Scientist: The target is a DUF4365 domain-containing protein from Acinetobacter: MIVKIYHITNISMEMDENQKKEQFSKAFVCAVSAQSGLRADPITVDDDSIDLIIRGRNFTGIFRNPQIDIQLKCTSSDNGDKDYLTFVLPIKNYNDLRGTNLSTPRYLFVLVVPNNCKDWLTHENEFSTIKHCCYYYSLIDHPETTNKTNITLRIPRTQKLTSESMIKLLEDASNGLTIGLRS

The starting minibinder is: SKMKKFIKDYERKIEEAIELIKKLGKEKTQKRYNELRREVVKLLEKANKKEKKELYKIWAKVVKQRMQ

In silico complex, binder last:
Amino acid sequence: MIVKIYHITNISMEMDENQKKEQFSKAFVCAVSAQSGLRADPITVDDDSIDLIIRGRNFTGIFRNPQIDIQLKCTSSDNGDKDYLTFVLPIKNYNDLRGTNLSTPRYLFVLVVPNNCKDWLTHENEFSTIKHCCYYYSLIDHPETTNKTNITLRIPRTQKLTSESMIKLLEDASNGLTIGLRS
Amino acid sequence: SKMKKFIKDYERKIEEAIELIKKLGKEKTQKRYNELRREVVKLLEKANKKEKKELYKIWAKVVKQRMQ
């Protein structure tokens, strides 16, 4: 039997799993933004851990055209319990998203997808389905940490990203607020 | 009502903070500002629709002061 491992060294031209997750989660957020009447703009330079900017117009708060900055994560690991998603965030992202000295509200968005990529988007006779949910989380009141690698977050599952909740995040931004459920 | 009293007390706190910001600047008053931000978030969670509009108006005063 010839060892086929060496023939497998041909590099696949398709995206790897992490690249697929990045593209898919951006598409999900863009779809929610479009449904919300909000503009989602990808960031080409990611020095501040921001993947997307969401922009609104004609809001009624202090800031007529609010903006929020998004770090976007996609995971197939649906850890935690019925009330909380447990998510491990790299320290660089934690440090870039946390704190109150930021001019623009920052949120972590976490899209949870099935383990099998074929189940991320399914096509039925009358509709299509994306699985599962995306959750939003603010680190505004989170402290500095001595952790070197990562930090574990408990993200309330009530903080689902929908067209309605995305509009509320922009409404809060227009009023000079950043909202999250954590203490 | 109890919420009406909380809003009136909150408005007093906001007016005091505005004067402090005028005197000391936004950098030296940032801690107080963030305390008031956390307080209004808690009040907004309990407020009805009319009360929320009032709270946003009160909060806006200190946000506008910091922008100057």
């Amino acid at each position: 039997m010839i060892v086929k491992i060496y023939h497998i060294t041909n590099i696949s031209m398709e995206m790897d799993e992490n690249q697929k997750k990045e593209q898919f989660s951006k598409a999900f957020v863009c779809a929610v933004s479009a449904q919300s009447g909000l503009r989602a703009d990808p960031i080409t330079v990611d020095d501040d851990s921001i993947d997307l900017i969401i922009r609104g117009r004609n809001f009624t708060g202090i800031f007529r055209n609010p903006q929020i900055d998004i770090q976007l994560k996609c995971t197939s690991s649906d850890n935690g319990d019925k009330d909380y998603l447990t998510f491990v965030l790299p320290i660089k992202n934690y440090n870039d998203l946390r704190g109150t000295n930021l001019s623009t509200p920052r949120y972590l968005f976490v899209l949870v997808v099935p383990n099998n990529c074929k189940d991320w988007l399914t096509h039925e006779n009358e509709f299509s389905t994306i699985k599962h949910c995306c959750y939003y989380y603010s680190l505004i009141d989170h402290p500095e940490t001595t952790n070197k690698t990562n930090i574990t977050l408990r993200i309330p599952r009530t903080q689902k990203l929908t067209s309605e909740s995305m509009i509320k995040l922009l409404e809060d931004a227009s009023n000079g607020l950043t909202i999250g459920l954590r203490s | 009502s109890k919420m009406k009293k909380f809003i009136k007390d909150y408005e007093r706190k906001i007016e005091e903070a505005i004067e402090l910001i005028k005197k000391l600047g936004k950098e030296k008053t940032q801690k107080r500002y963030n305390e008031l931000r956390r307080e209004v978030v808690k009040l907004l969670e309990k407020a009805n629709k009319k009360e929320k509009k009032e709270l946003y108006k009160i909060w806006a005063k200190v946000v506008k002061q910091r922008m100057q």

Every structure and effect discussed here is a prediction, and none comes from a measurement.

What does the first candidate, Gln30Ala/Arg37Lys in the binder's second helix, do?

Colleague: Gln30 grazes target Thr100 and Asn101, while Arg37 rests against target Ile140 and forms a salt bridge with Asp141. The candidate is a poorer predicted binder, so the starting design remains the baseline. Ala30 only brushes Asn101, Lys37 makes faint contacts with no salt bridge, and binder Val41 comes away from target Ile179. Lysine keeps the charge but may lack the reach and broad tip of arginine, though either mutation could contribute.

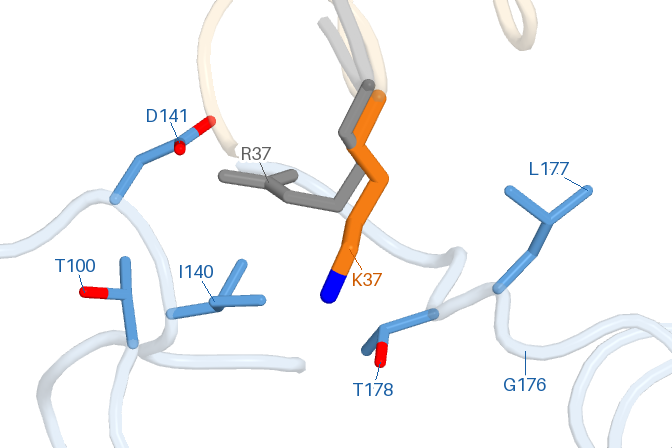
Arg37Lys near target Ile140 and Asp141, with the old side chain in gray, the new one in orange and target residues in blue. Here and below, any dashes link polar atoms that lie close in one sampled model; a bond that most other predictions lack is treated as absent in the text.

Scientist: What about Gln30Met alone, given glutamine's light contact with target Thr100 and Asn101?

Colleague: It is predicted to be neutral, and Gln30 stays. Methionine finds no lasting partner on the target, which suggests that those glancing contacts are worth little.

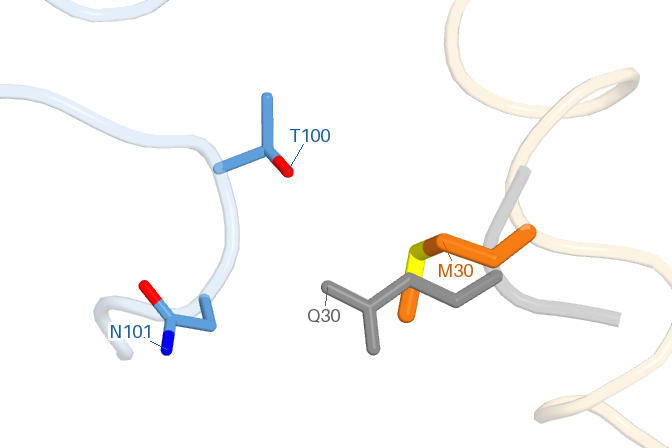
Gln30Met beside target Thr100 and Asn101.

Scientist: How does Tyr56Glu, in the third helix, fare?

Colleague: Tyr56 lies against target Asn175 and Leu177. The candidate is a better predicted binder and becomes the baseline. Glu56 keeps the Asn175 contact, gives up Leu177 and sits near target Asp172, another negative charge. These contacts don't explain the gain, although the site may be ill suited to a bulky ring.

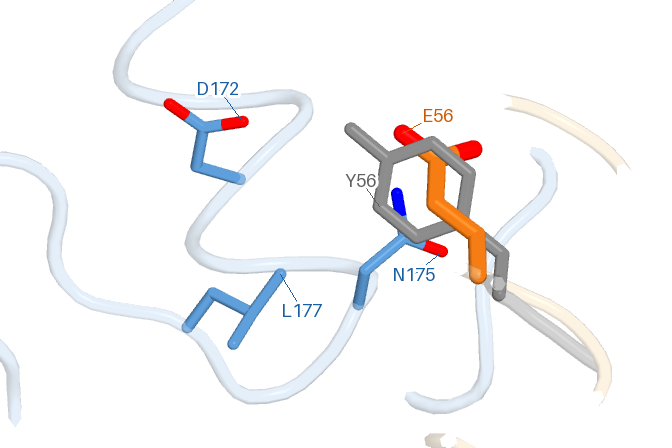
Tyr56Glu with target Asp172, Asn175 and Leu177.

Scientist: With Glu56 in place, what happens with Asn34Tyr?

Colleague: Asn34, in the second helix, sits against target Thr100 and hydrogen bonds to it. The mutation is predicted to be strongly deleterious and is dropped. No reliable bound arrangement emerges, so I can't describe tyrosine's contacts. A large ring probably cannot fit where the small amide makes its hydrogen bond.

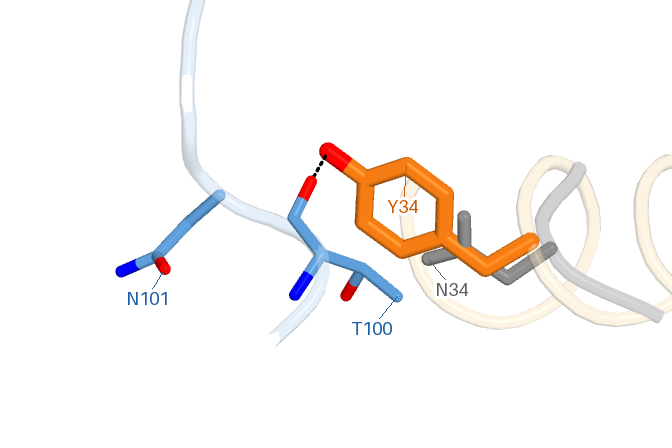
Asn34Tyr near target Thr100 and Asn101.

Scientist: And Val41Ile, further along that helix?

Colleague: Val41 makes a hydrophobic contact with target Ile179. Predicted binding is about the same, so the baseline keeps valine. Isoleucine meets the same residue, and its extra carbon seems to be tolerated without adding anything useful.

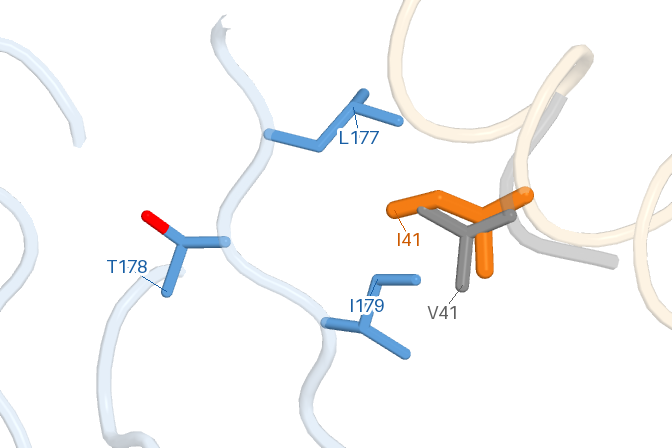
Val41Ile alongside target Leu177, Thr178 and Ile179.

Scientist: What comes of Val63Met/Lys64Val in the third helix?

Colleague: Both original residues lean on target Ile62, and Val63 also meets target Phe63. This candidate is a poorer predicted binder, and neither mutation is kept. Those contacts persist, with Met63 also reaching target Asn175 and Gly176. Elsewhere, binder Val40 gains target Leu177 and binder Glu45 forms a salt bridge with target Arg182, but binder Val41 loses target Ile179. The pair may shift how the helices sit, so added contacts need not mean a better fit.

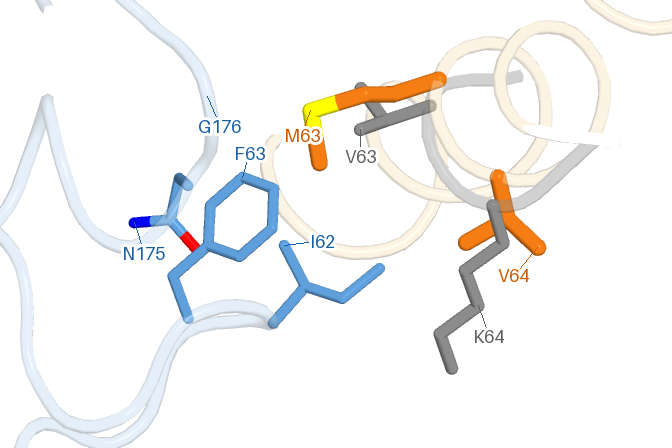
Val63Met/Lys64Val with target Ile62, Phe63, Asn175 and Gly176.

Scientist: What is the prediction for Tyr33Gln?

Colleague: Tyr33, in the second helix, only skims target Gly176. The candidate is a far poorer predicted binder, so tyrosine stays. The variant cannot be placed on the target with confidence, and one faint contact doesn't account for that. The ring might support the binder's own helix packing or the shape of its binding face.

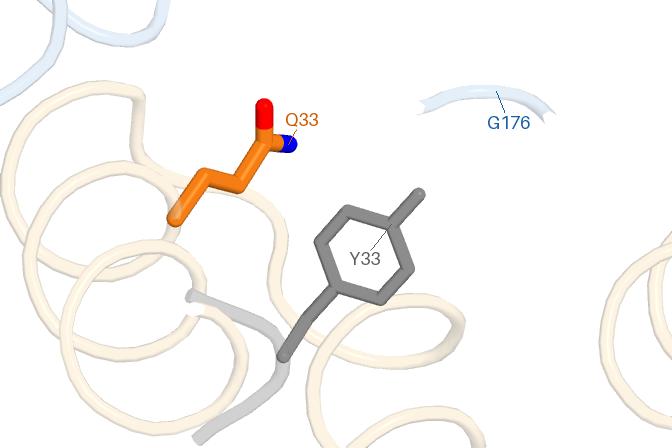
Tyr33Gln laid onto the earlier design's pose, near target Gly176.

Scientist: Does Lys64Arg change anything?

Colleague: Lys64 rests on target Ile62. The swap is predicted to be neutral and isn't carried forward. Arginine keeps the positive charge but hardly meets Ile62, so close packing from this position appears dispensable.

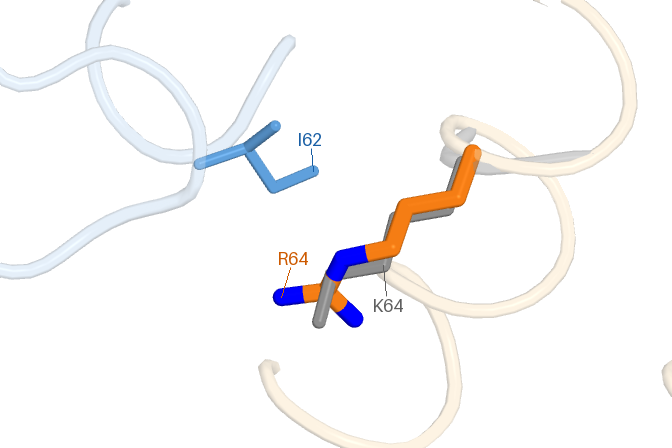
Lys64Arg next to target Ile62.

Scientist: How about Ala60Thr, one helical turn away?

Colleague: Ala60 also touches target Ile62. The candidate is neither a better nor a poorer predicted binder, and alanine remains. Threonine holds on to Ile62 and adds target Asn175. There seems to be room for a slightly larger side chain, but no reward for it.

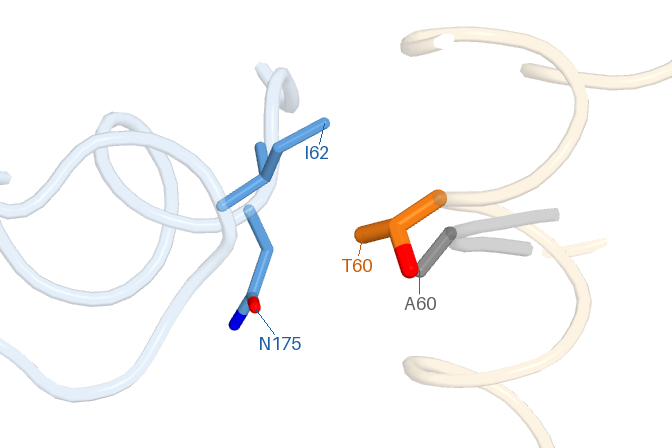
Ala60Thr with target Ile62 and Asn175.

Scientist: Back in the second helix, what does Asn34Arg/Arg37Leu do?

Colleague: Asn34 has its hydrogen bond to target Thr100, and Arg37 has its contact with target Ile140 and salt bridge to Asp141. The pair is predicted to be deleterious, leaving the baseline unchanged. Arg34 lies against Thr100 and Asp141, and Leu37 against Ile140, but the hydrogen bond and salt bridge are gone.

The effects also spread. Binder Tyr33 picks up Thr100, while binder Arg38 stops packing against Asp141 and hydrogen bonds to the backbone of target Arg182, close to that residue's positive charge. Binder Val41 loses target Ile179, and binder Trp59 loses its hydrogen bond to target Asn175. The missing polar links plausibly cause the decline, but the two mutations can't be separated.

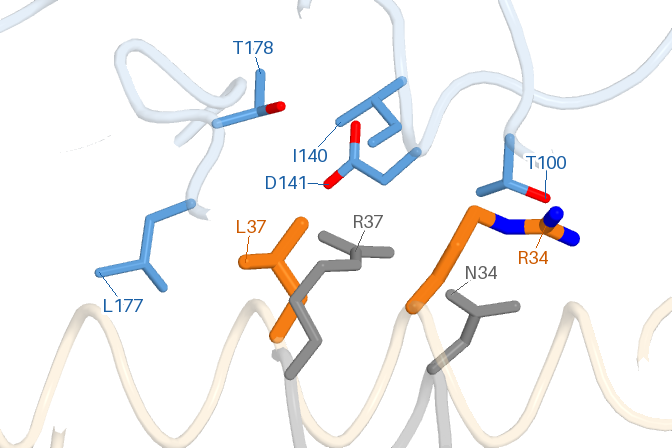
Asn34Arg/Arg37Leu near target Thr100, Ile140 and Asp141.

Scientist: What about Trp59Leu in the third helix?

Colleague: Trp59 lies on target Leu177 and hydrogen bonds to the target backbone at Asn175 and Gly176. The mutation is predicted to be severely deleterious, so tryptophan is retained. There is no trustworthy model of how the leucine variant docks. Leucine is hydrophobic too, but it has neither the broad ring nor the indole NH, and the site probably needs that combination of packing and hydrogen bonding.

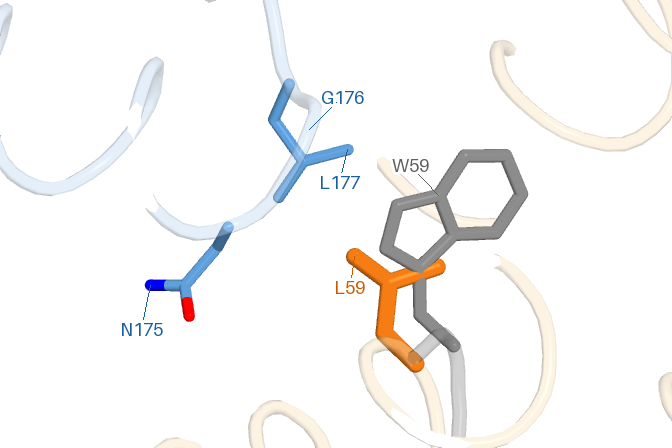
Trp59Leu superimposed on the earlier design's pose, with target Asn175, Gly176 and Leu177.

Scientist: How does Glu56Leu compare with the baseline?

Colleague: Glu56 touches target Asn175 and has the like charge of target Asp172 nearby. This mutation is predicted to be beneficial, and Leu56 enters the baseline. Leucine still meets Asn175, probably with less electrostatic repulsion and a smaller cost for shedding water. It is also less bulky than the original tyrosine.

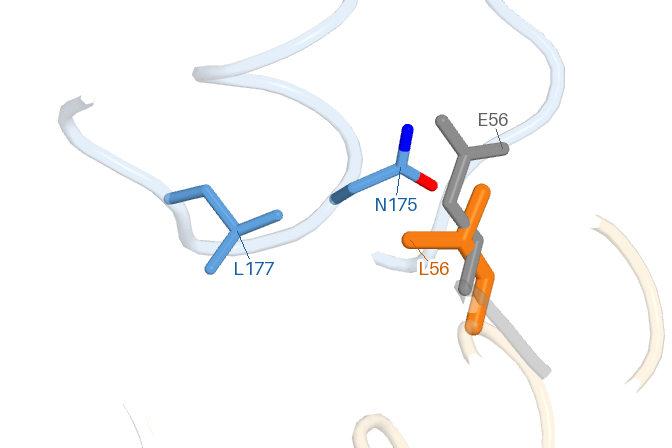
Glu56Leu beside target Asn175 and Leu177.

Scientist: On that background, what does Gln30Arg/Glu45Phe give?

Colleague: Both sit in the second helix. In this baseline, Gln30 hydrogen bonds to target Thr100, and Glu45 just brushes target Leu181 and Ser183. The candidate is a better predicted binder, and both mutations are carried forward. Arg30 only grazes target Thr100 and Asn101, whereas Phe45 settles against target Ile179, Arg182 and Ser183. A ring could suit the isoleucine and the arginine's hydrocarbon stem, though this pair alone can't show which mutation matters.

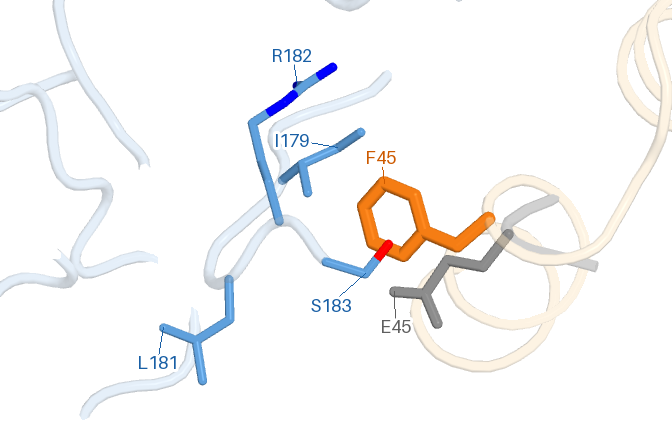
Glu45Phe with target Ile179, Leu181, Arg182 and Ser183.

Scientist: Then what happens with Phe45Glu, which keeps Arg30 but replaces the ring lying against target Ile179, Arg182 and Ser183?

Colleague: The reversal is predicted to be deleterious, so Phe45 stays. Glutamate makes no persistent contact with the target. Because only position 45 changes, this supports a contribution from phenylalanine itself, most likely through its packing.

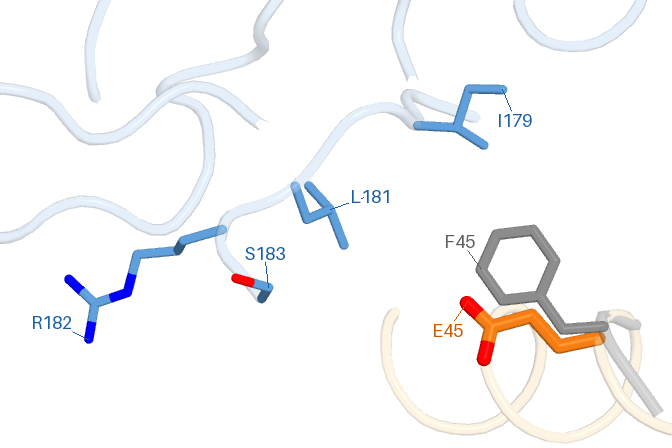
Phe45Glu with target Ile179, Leu181, Arg182 and Ser183.

Scientist: And Leu56Lys, where leucine rests against target Asn175?

Colleague: That candidate is a much poorer predicted binder, and the baseline keeps leucine. Lysine still touches Asn175, so the contacts leave the drop unexplained. Charge pairing with target Asp172 can't be the whole story at this position, since it would favor lysine. A compact, uncharged side chain may simply fit best.

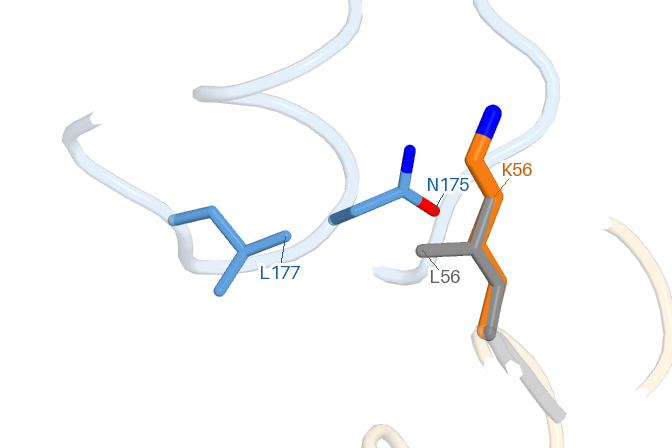
Leu56Lys near target Asn175 and Leu177.

Scientist: Which design comes out best overall?

Colleague: The one carrying Gln30Arg/Glu45Phe/Tyr56Leu. It is a far better predicted binder than the start, with a confidently modelled interface. Its sequence is: SKMKKFIKDYERKIEEAIELIKKLGKEKTRKRYNELRREVVKLLFKANKKEKKELLKIWAKVVKQRMQ

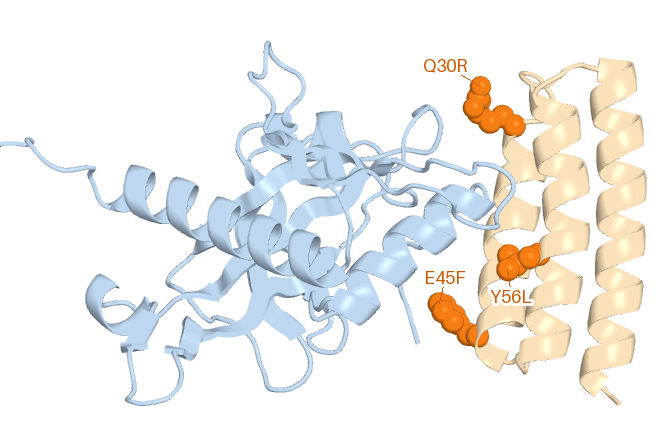
The whole final complex, with the target in pale blue, the binder in pale orange and the side chains that differ from the start as orange spheres.

Scientist: So what does this target want from a binder?

Colleague: The predictions favor two helices laid across a site made mostly of loops. On the binder's second helix, they favor a small amide at 34 to hydrogen bond with target Thr100, and arginines at 37 and 38 to pair with target Asp141. Further along, they prefer hydrophobic side chains against target Ile179: valine or isoleucine at 41 and phenylalanine at 45. Binder Tyr33 is worth keeping despite its slight contact.

On the third helix, they favor tryptophan at 59, bonded to the backbone of target Asn175 and lying on Leu177, and leucine at 56 beside Asn175. Binder Val63, Lys64 and Met67 cover the hydrophobic patch at target Ile62 and Phe63. Binder positions 30, 60 and 64 show some tolerance for substitution.

The predictions argue against a bulky ring at 34, trading the aromatics at 33 or 59 for smaller residues, and glutamate at 45. At 56, they disfavor tyrosine and charged side chains, with a large penalty for lysine. Both candidates that replace Arg37 also fare worse, as does Val63Met/Lys64Val, although each of those involves two mutations at once.